A tryptophan stood out on one helix of the target, a polymerase beta nucleotidyltransferase domain-containing protein. The site also took in a tyrosine and a histidine along that helix, a cluster of aspartates and a nonpolar patch.

Target sequence: MKDDLRREIESALREENFTLVKIILFGSRARGNHTSESDWDILIVVKEQLSPVKKRDIWLKIYRALHRKFPGNSFDIIIKSEQEFESEKSVVNTISSEAMKEGILL

The starting binder was an antibody Fv, numbered sequentially along each chain: VH: EVQLVESGGDLVKPGGSLKLSCAASGFTFIDYYMSWVRQTPDKRLEWVATIYKGRNVGYYPDTVKGRFTISRDNAKNTLYLQMSSLKSEDTAMYYCTRITYPKNPYSPQESYWGQGTSVTVSS VL: NIMMTQSPSSLAVSAGEKVTMNCKSSQSLPDLGPGKKPLAWYQQKPGQSPKLLIYWVSSRYSGVPDRFTGSGSGTDFTLTISSVQTEDLAVYYCHQRDFNFTVTFGGGTKLEIK

This is the structural model for those sequences.
């Protein structure tokens, strides 16, 4: 499943001319205390800076692709530019810092 | 059986501070996003803040960003809203909410609201 | 930000009459799945908290009577009450949410029963 998630996300990003830097699984599935009904908490880091419109468009494309490919699963998808991620990963109470603490690279 | 009970609403002067609490029960609190929504005297509903599930990561509209801080104590099943630099336009009924949306478009949506706690900002 | 505009702001009808109220978004709402736009309707009776009536444009929340019907597409959405009951006295709000947790409510439609 994890390798399939990466492939779907990378494909959607490539179609929109975005460069994937990394995908971090975090939350209960990364901690190992999840159930089969738990969300997939996914942070996607891309090279390019993102306008709010572009971020929404690619989020929607990924969201639809994942639900089409993996029906019966719940996905919580967060997209950040590399610049956002690097600036936030050392800052307390950011998604990037939480993903760094507990996350698993996909 | 989901219950959300707000407290801490009060009369405060402009520029003052106030901390609201929401006691949650009947669900696994740590697994859920939680929000504050306020209703102004003219009955308009306004989103105030959302907190990420399990973590103290908050999201805010520009109207309150920098003045309000949402937080959670997962051990006590309690949501908080710290308000500072209060203005007269912050006068409202403040609702604690658990609005489920949209991790899975094929699952039923849920919506739970507390009774609200009243905040009045007046000189 | 997406703005939600409701009309009319208020109306009064007799019990048994049909009511239609409208909600317009400033931008087309995205389909999160087939026919699954993030548009909802809330009912707030006097002295109560808002309660969910309709989600995904047209899906009734658990326990909502089938006299309540949601519809719409693009930017234009409607809530219809086929035969108004006295207990339907309330303010009705449309609501949308975005992927980035931004939430917007319409200004509300007040329904009174003559």
């Amino acid at each position: 499943m994890k390798d399939d998630l990466r492939r779907e996300i990378e494909s959607a990003l490539r179609e929109e001319n975005f460069t994937l830097v990394k995908i971090i699984l975090f939350g209960s599935r990364a901690r190992g205390n999840h159930t089969s009904e738990s969300d997939w908490d996914i942070l996607i880091v891309v090279k390019e800076q993102l306008s709010p419109v572009k971020k929404r468009d690619i989020w929607l494309k990924i969201y639809r692709a994942l639900h089409r490919k993996f029906p019966g699963n719940s996905f919580d998808i967060i997209i950040k530019s590399e610049q956002e991620f690097e600036s936030e990963k050392s800052v307390v109470n950011t998604i990037s810092s939480e993903a760094m603490k507990e996350g698993i690279l996909l | 059986e989901v219950q959300l009970v707000e407290s801490g609403g009060d009369l405060v002067k402009p520029g003052g501070s106030l901390k609201l609490s929401c006691a949650a029960s009947g669900f696994t609190f740590i697994d859920y996003y939680m929000s504050w929504v306020r209703q102004t005297p003219d009955k308009r509903l306004e989103w105030v803040a959302t907190i990420y599930k399990g973590r103290n990561v908050g999201y805010y509209p520009d109207t309150v960003k920098g003045r309000f801080t949402i937080s959670r104590d997962n051990a006590k099943n309690t949501l908080y809203l710290q308000m500072s630099s209060l203005k007269s336009e912050d006068t409202a009924m403040y609702y604690c909410t658990r609005i489920t949306y949209p991790k899975n478009p094929y699952s039923p949506q849920e919506s739970y609201w507390g009774q609200g706690t009243s905040v009045t900002v007046s000189s | 930000n997406i703005m939600m505009t409701q009309s009319p702001s208020s109306l009064a009808v007799s019990a048994g009459e049909k009511v239609t109220m409208n909600c317009k978004s400033s931008q087309s709402l995205p389909d999160l799945g087939p026919g699954k736009k993030p548009l909802a309707w809330y009912q707030q009776k006097p002295g109560q908290s808002p309660k969910l009536l309709i989600y995904w444009v047209s899906s009734r929340y658990s326990g909502v009577p089938d006299r309540f019907t949601g519809s719409g597409s693009g930017t234009d959405f409607t809530l219809t009450i086929s035969s108004v009951q006295t207990e339907d006295l309330a303010v009705y709000y449309c609501h949308q949410r975005d992927f980035n947790f931004t939430v917007t409510f319409g200004g509300g439609t007040k329904l009174e029963i003559k």

At the start, the light chain and heavy CDR-H3 lay along the helix bearing target W59, Y63 and H67. Heavy CDR-H2 faced the target's acidic D39, D41 and D76 and its nonpolar F26 and I95. Every structure and outcome here was computed, with no binding measurement behind it.

Step 1 swapped in heavy N56D, heavy P102V and light L32G, and the design ended up a far weaker predicted binder. Light L32 had rested against target W59 and Y63, the heavy P102 backbone had hydrogen-bonded to target Y63, and heavy N56 had only grazed target N93. The variant could not be placed reliably. Glycine may have left the aromatic rings uncovered, but its effect was not isolated.

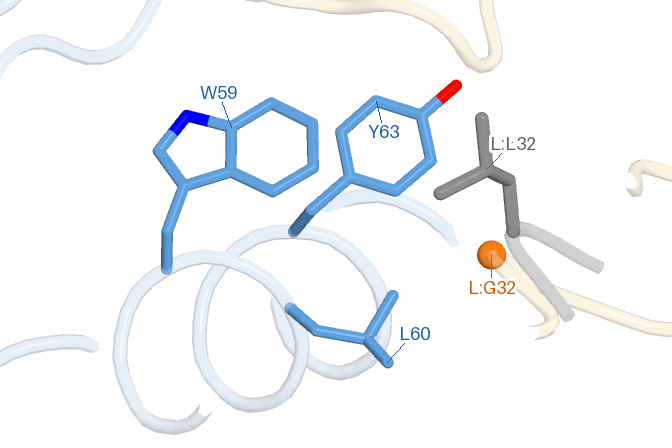
Light L32G beside target W59, L60 and Y63, with the old side chain gray, the new one orange and target residues blue. In every panel, a dashed line is a polar contact in that particular model; some don't hold up in repeat predictions, and the text doesn't count them.

In step 2, heavy K53Y, heavy P105V and light D31V, placed in the starting design, shifted predicted binding very unfavorably. Heavy K53 had formed salt bridges with target D39, D41 and D76, heavy P105 had lain against target Y63 and H67, and the light D31 backbone had bonded to target R64. No dependable pose emerged. Losing the positive charge at the aspartates was one plausible cause.

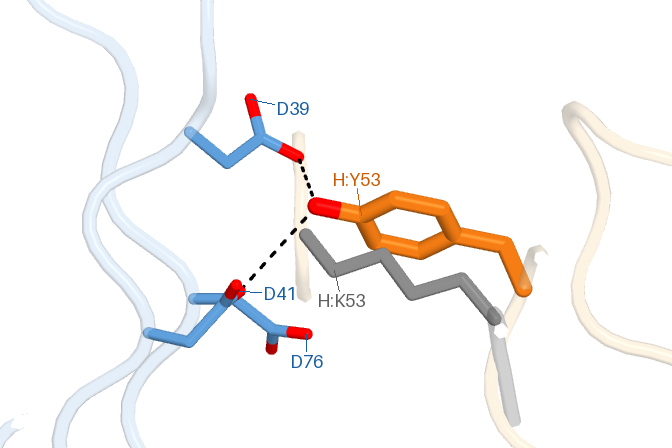
Heavy K53Y with target D39, D41 and D76.

Computationally, the step 3 binder carrying heavy Y52F bound comparably to the starting design, which stayed in place. Removing the hydroxyl cost the hydrogen bond to target D41, while the ring still met target F26 and I95 and also touched I78. Either the bond contributed little or nonpolar packing made up for it.

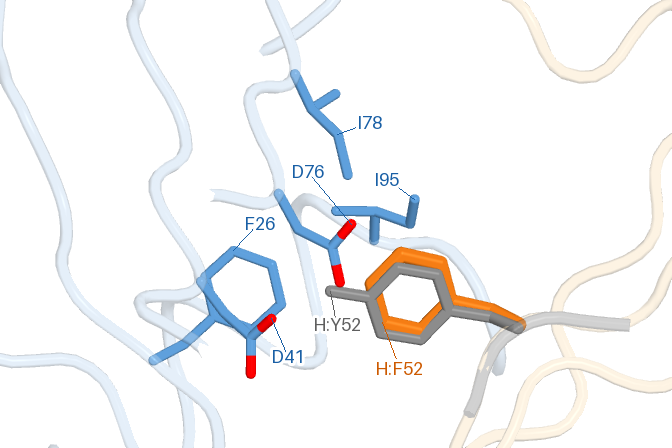
Heavy Y52F among target F26, D41, D76, I78 and I95.

Step 4 brought in heavy Y52F, heavy K53R and light L32F, and the modelled binder came out much weaker. Its position on the target was too uncertain to read new contacts. Since heavy Y52F alone had been tolerated, suspicion fell on the other replacements or the combination. Arginine kept the charge of heavy K53, but its broader tip may have fitted the target aspartates poorly.

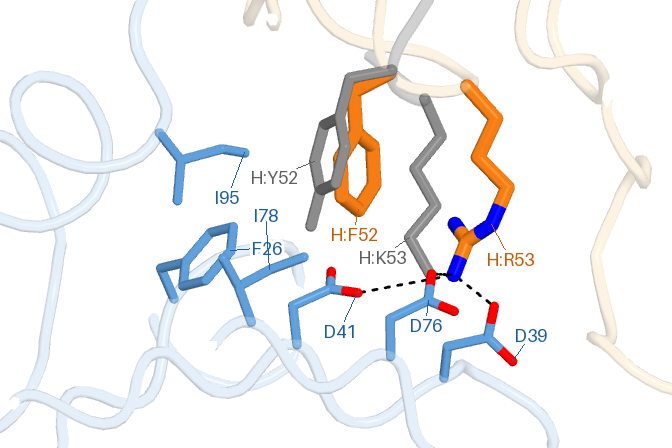
Heavy Y52F and K53R with target F26, D39, D41, D76, I78 and I95.

At step 5, heavy P102L shifted predicted binding favorably and was carried forward. Like the proline, the leucine made a backbone hydrogen bond to target Y63, but it also reached target W59. Covering that large ring with a nonpolar side chain was the likely benefit. Nearby, heavy K103 gained a backbone hydrogen bond to target Y63, and heavy N104 bonded to the backbone of target P71 and N73, although heavy Y33 lost its bond to target D76.

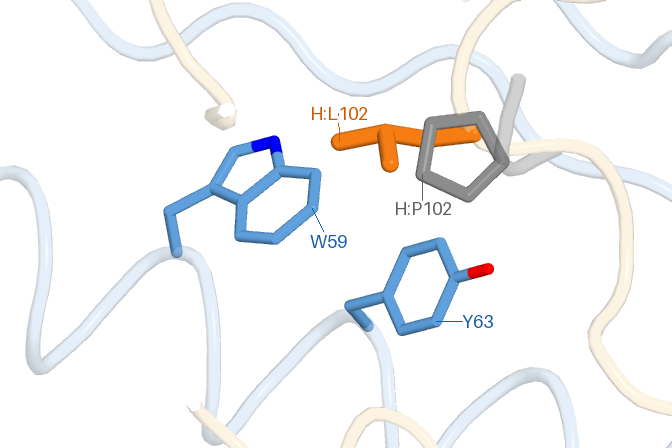
Heavy P102L beside target W59 and Y63.

In step 6, the binder carrying heavy Y52R was computed to bind about as well as the best design so far, and was not kept. Tyrosine had contacted target F26, I78 and I95 and hydrogen-bonded to D41. Arginine still lay against target F26 and I95 and formed salt bridges with D41, D76 and E98, while heavy Y33 regained its bond to target D76. The cost of stripping water from the charges may have offset the new pairing.

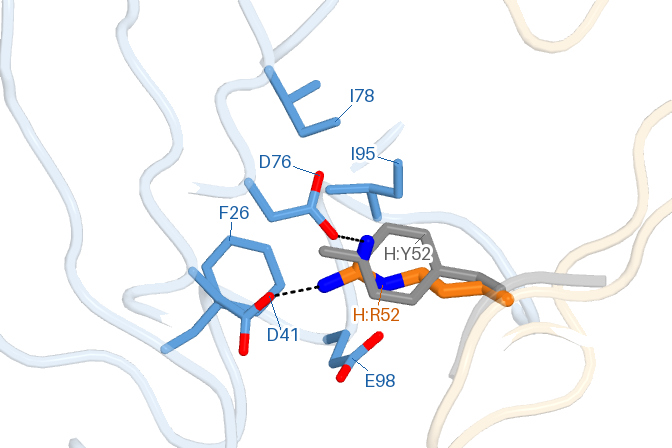
Heavy Y52R among target F26, D41, D76, I95 and E98.

Step 7 swapped in heavy K53N, V57T and N104L with light L32R, giving a far weaker predicted binder that could not be positioned with confidence. The replacements removed the charge facing the target aspartates and the amide that had bonded to the backbone of target P71 and N73. They also put polar groups where heavy V57 had met target N93, T94 and I95 and light L32 had met target W59 and Y63. Any of these could have contributed.

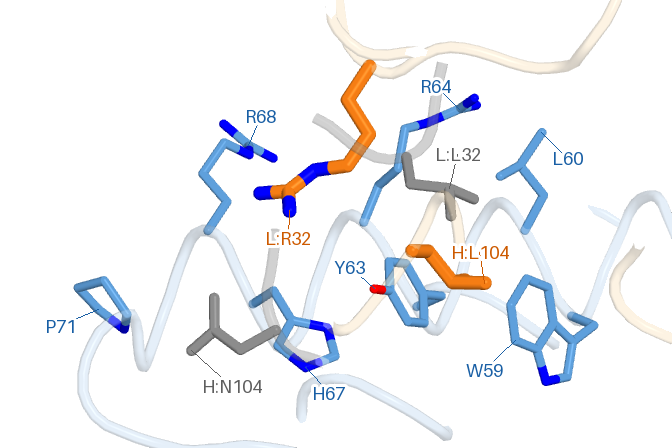
Heavy N104L and light L32R, laid onto the earlier design's pose, near target W59, Y63, H67 and P71.

In step 8, heavy I30R, heavy N104S and light L32Y, placed in the best design so far, left predicted binding about where it was and were set aside. Light Y32 added target L60 to the leucine's contacts with W59 and Y63. Heavy S104 gave up the bonds to target P71 and N73 but made a backbone bond to target S74. Heavy R30 brought a positive charge near target R31, where isoleucine had made no lasting contact, and heavy L102 lost its bond to target Y63. Gains and losses may have cancelled.

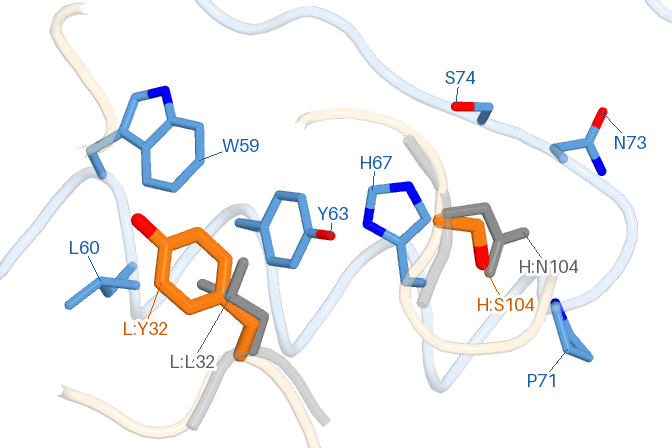
Heavy N104S and light L32Y with target W59, L60, Y63, H67, N73 and S74.

Computationally, the step 9 binder carrying light L32Y alone bound comparably to the best design so far, which remained unchanged. The tyrosine again spanned target W59, L60 and Y63, but heavy Y52 drew away from target I78 and heavy N104 from target S74. The helix seemed to accommodate a larger ring without rewarding it.

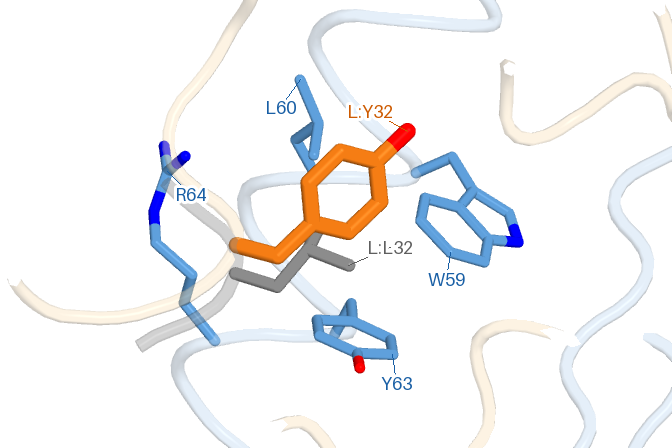
Light L32Y beside target W59, L60, Y63 and R64.

With heavy Y101N, N104L and Y106T swapped in at step 10, the design ended up a much weaker binder in prediction and had no trustworthy pose. Heavy Y101 had brushed target D76, and heavy Y106 had leaned on target H67. Leucine could not reproduce the side-chain hydrogen bonds of heavy N104, and losing both rings might also have reshaped CDR-H3.

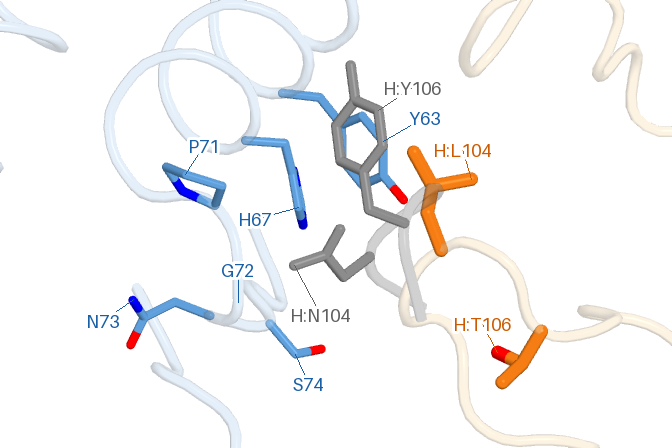
Heavy N104L and Y106T with target Y63, H67, P71, G72, N73 and S74.

At step 11, placing heavy L102A, Y106W and S107R in the best design so far shifted modelled binding sharply for the worse. Heavy R107 found a salt bridge to target E37 where serine had held no contact, and heavy W106 stayed against target H67. However, heavy A102 lost the leucine's hold on target W59 and Y63, and light D98 lost its salt bridge to target R56. Those losses probably outweighed the new charge pair.

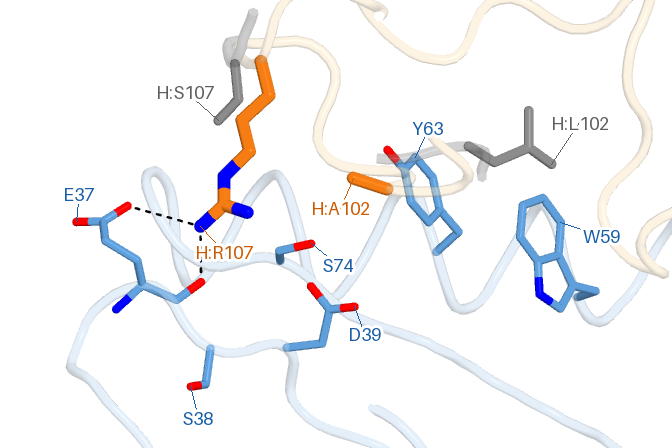
Heavy S107R and L102A with target E37, S38, D39, W59, Y63 and S74.

In step 12, the binder carrying heavy L102R was computed to bind less well than the best design so far. Arginine only skimmed target Y63, F75 and D76, giving up the leucine's packing against target W59 and its backbone bond to Y63. Heavy Y33 regained its bond to target D76, evidently without compensating. This single replacement supported a preference for a nonpolar side chain beside the tryptophan.

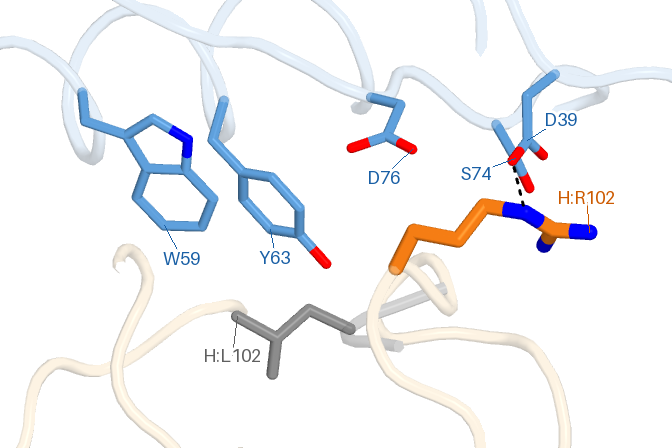
Heavy L102R with target D39, W59, Y63, S74 and D76.

Step 13 swapped in heavy R55I, heavy N104S and light L32Y, and the design ended up a stronger predicted binder, so all three joined heavy P102L. Heavy R55 had paired with target E98 and E102 but sat close to the like charge of target R31. Isoleucine instead nestled against target I95 and E98. Heavy S104 met target H67 and S74, and light Y32 covered target W59, L60 and Y63, as in step 8. That step's neutral result hinted that heavy R55I mattered here, perhaps by trading repulsion for packing, but it was never tested alone.

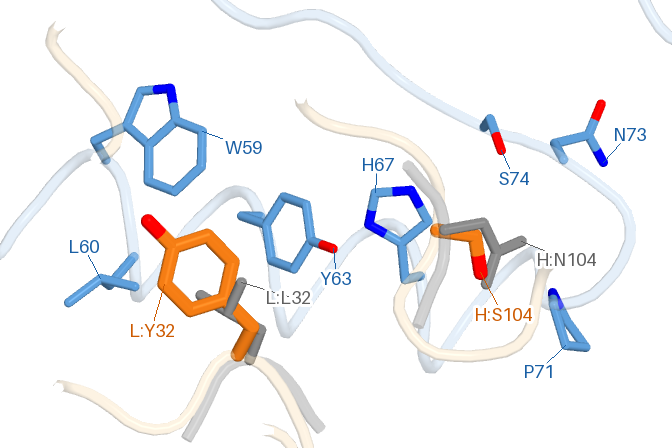
Heavy N104S and light L32Y beside target W59, L60, Y63, H67, P71 and S74.

In step 14, heavy K53A, Y101N and L102V, placed in this updated design, moved predicted binding far in the unfavorable direction. No reliable complex was obtained. Alanine could not replace the lysine's salt bridges to the target aspartates, and valine may have been too short to reach target W59 as leucine had. Heavy Y101 had made only glancing contact with target D76, though a role in loop shape remained possible.

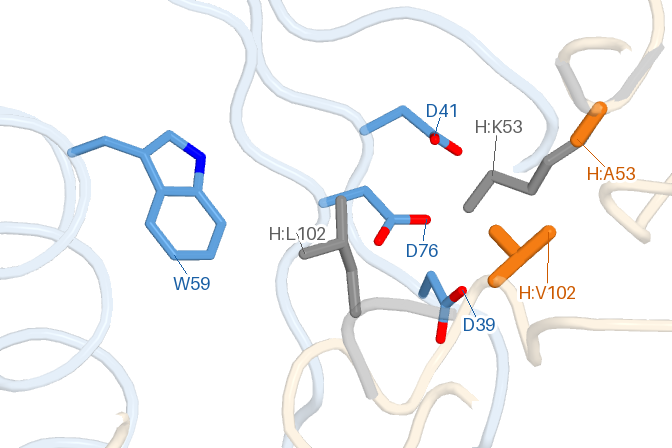
Heavy L102V and K53A, laid onto the earlier design's pose, with target D39, D41, W59 and D76.

Computationally, the step 15 binder carrying heavy D31Y, Y33P and Y106K with light F99L bound far less favorably than the best design so far. Heavy P33 lost the tyrosine's contact with target D76, and light L99 kept target R56 and W59 but no longer reached K55. Heavy Y31 gained a hydrogen bond to the backbone of target N33, while heavy K106 exchanged a faint touch on target H67 for one on P71. The missing rings, or a backbone strained by proline, could have explained the drop.

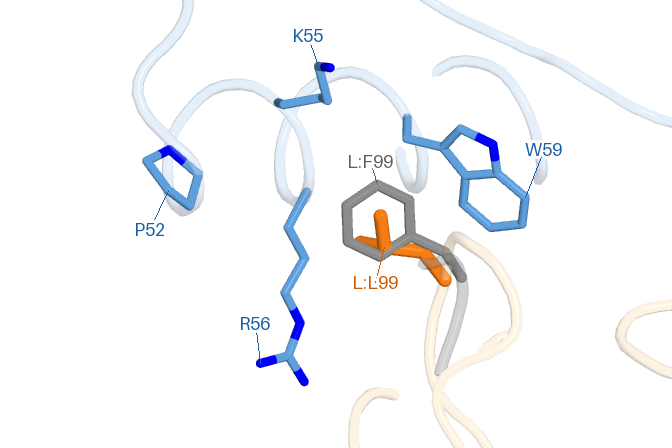
Light F99L beside target P52, K55, R56 and W59.

Step 16 introduced heavy I30R and Y52R with light R97F and V103F, and the modelled binder came out stronger, so all four were kept. Heavy R52 exchanged the tyrosine's hydrogen bond to target D41 for salt bridges with D41 and D76, retaining target F26 and I95 but not I78. Heavy R30 again sat near target R31, and neither light position held a steady target contact before or after. As heavy Y52R alone had been neutral in step 6, the contacts did not explain the gain. An indirect effect on CDR-L3 shape was possible.

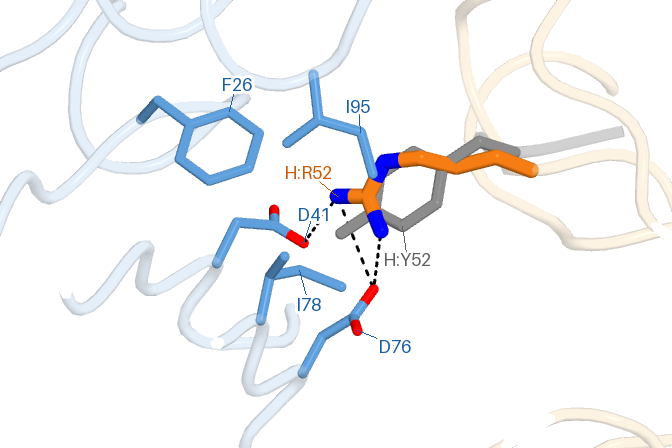
Heavy Y52R with target F26, D41, D76, I78 and I95.

At step 17, heavy S104R with light Y32F and V57T shifted predicted binding unfavorably against the best design so far, and all were dropped. Heavy R104 touched target N73 and S74 where serine had touched H67 and S74, and heavy K53 lost its packing against target D76. Light F32 kept the tyrosine's contacts, and light position 57 stayed out of the interface. A bulky arginine may have unsettled CDR-H3, though the replacements were not separated.

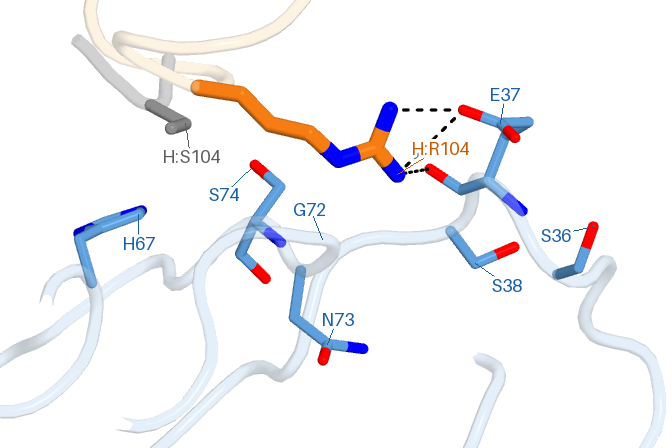
Heavy S104R with target E37, H67, G72, N73 and S74.

The overall best was the step 16 design, predicted to bind far better than the start and modelled with a confident interface. It carried heavy I30R, Y52R, R55I, P102L and N104S, and light L32Y, R97F and V103F.

Final sequence: VH: EVQLVESGGDLVKPGGSLKLSCAASGFTFRDYYMSWVRQTPDKRLEWVATIRKGINVGYYPDTVKGRFTISRDNAKNTLYLQMSSLKSEDTAMYYCTRITYLKSPYSPQESYWGQGTSVTVSS VL: NIMMTQSPSSLAVSAGEKVTMNCKSSQSLPDYGPGKKPLAWYQQKPGQSPKLLIYWVSSRYSGVPDRFTGSGSGTDFTLTISSVQTEDLAVYYCHQFDFNFTFTFGGGTKLEIK

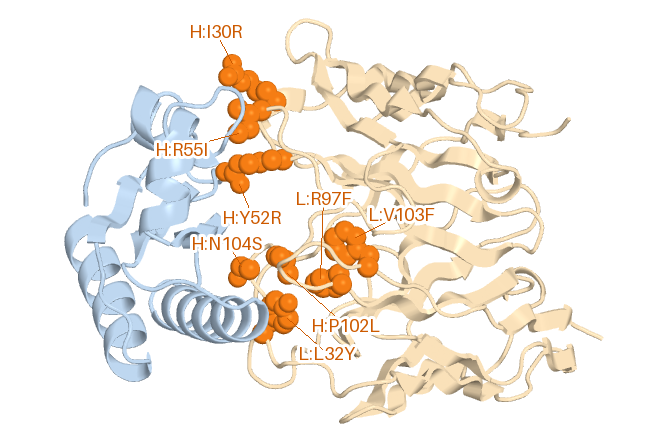
The whole final complex, with the target pale blue, the binder pale orange and side chains that differ from the start as orange spheres.

The predictions favored nonpolar cover over the helix bearing target W59 and Y63. Leucine at heavy 102 was the only replacement to improve predicted binding on its own. It worked alongside heavy P105, light F99 and either leucine or tyrosine at light 32. At the target aspartates, the favored designs kept lysine at heavy 53 and tyrosine at heavy 33. Heavy 52 accepted tyrosine, phenylalanine or arginine, each able to lie against target F26 and I95. Nonpolar isoleucine at heavy 55 and phenylalanines at light 97 and 103 were favored only as parts of groups, and small polar asparagine or serine suited heavy 104.

The predictions argued against arginine at heavy 102 and, less directly, against alanine or valine there. Every variant that replaced heavy K53, even with arginine, fared far worse, though always with other replacements present. The same caveat applied to the other choices to avoid: glycine or arginine at light 32, leucine or arginine at heavy 104, and removal of the rings at heavy 33 and light 99. Added salt bridges did not reliably raise predicted affinity, and the favored binders always kept target W59 covered and a lysine at the aspartate cluster.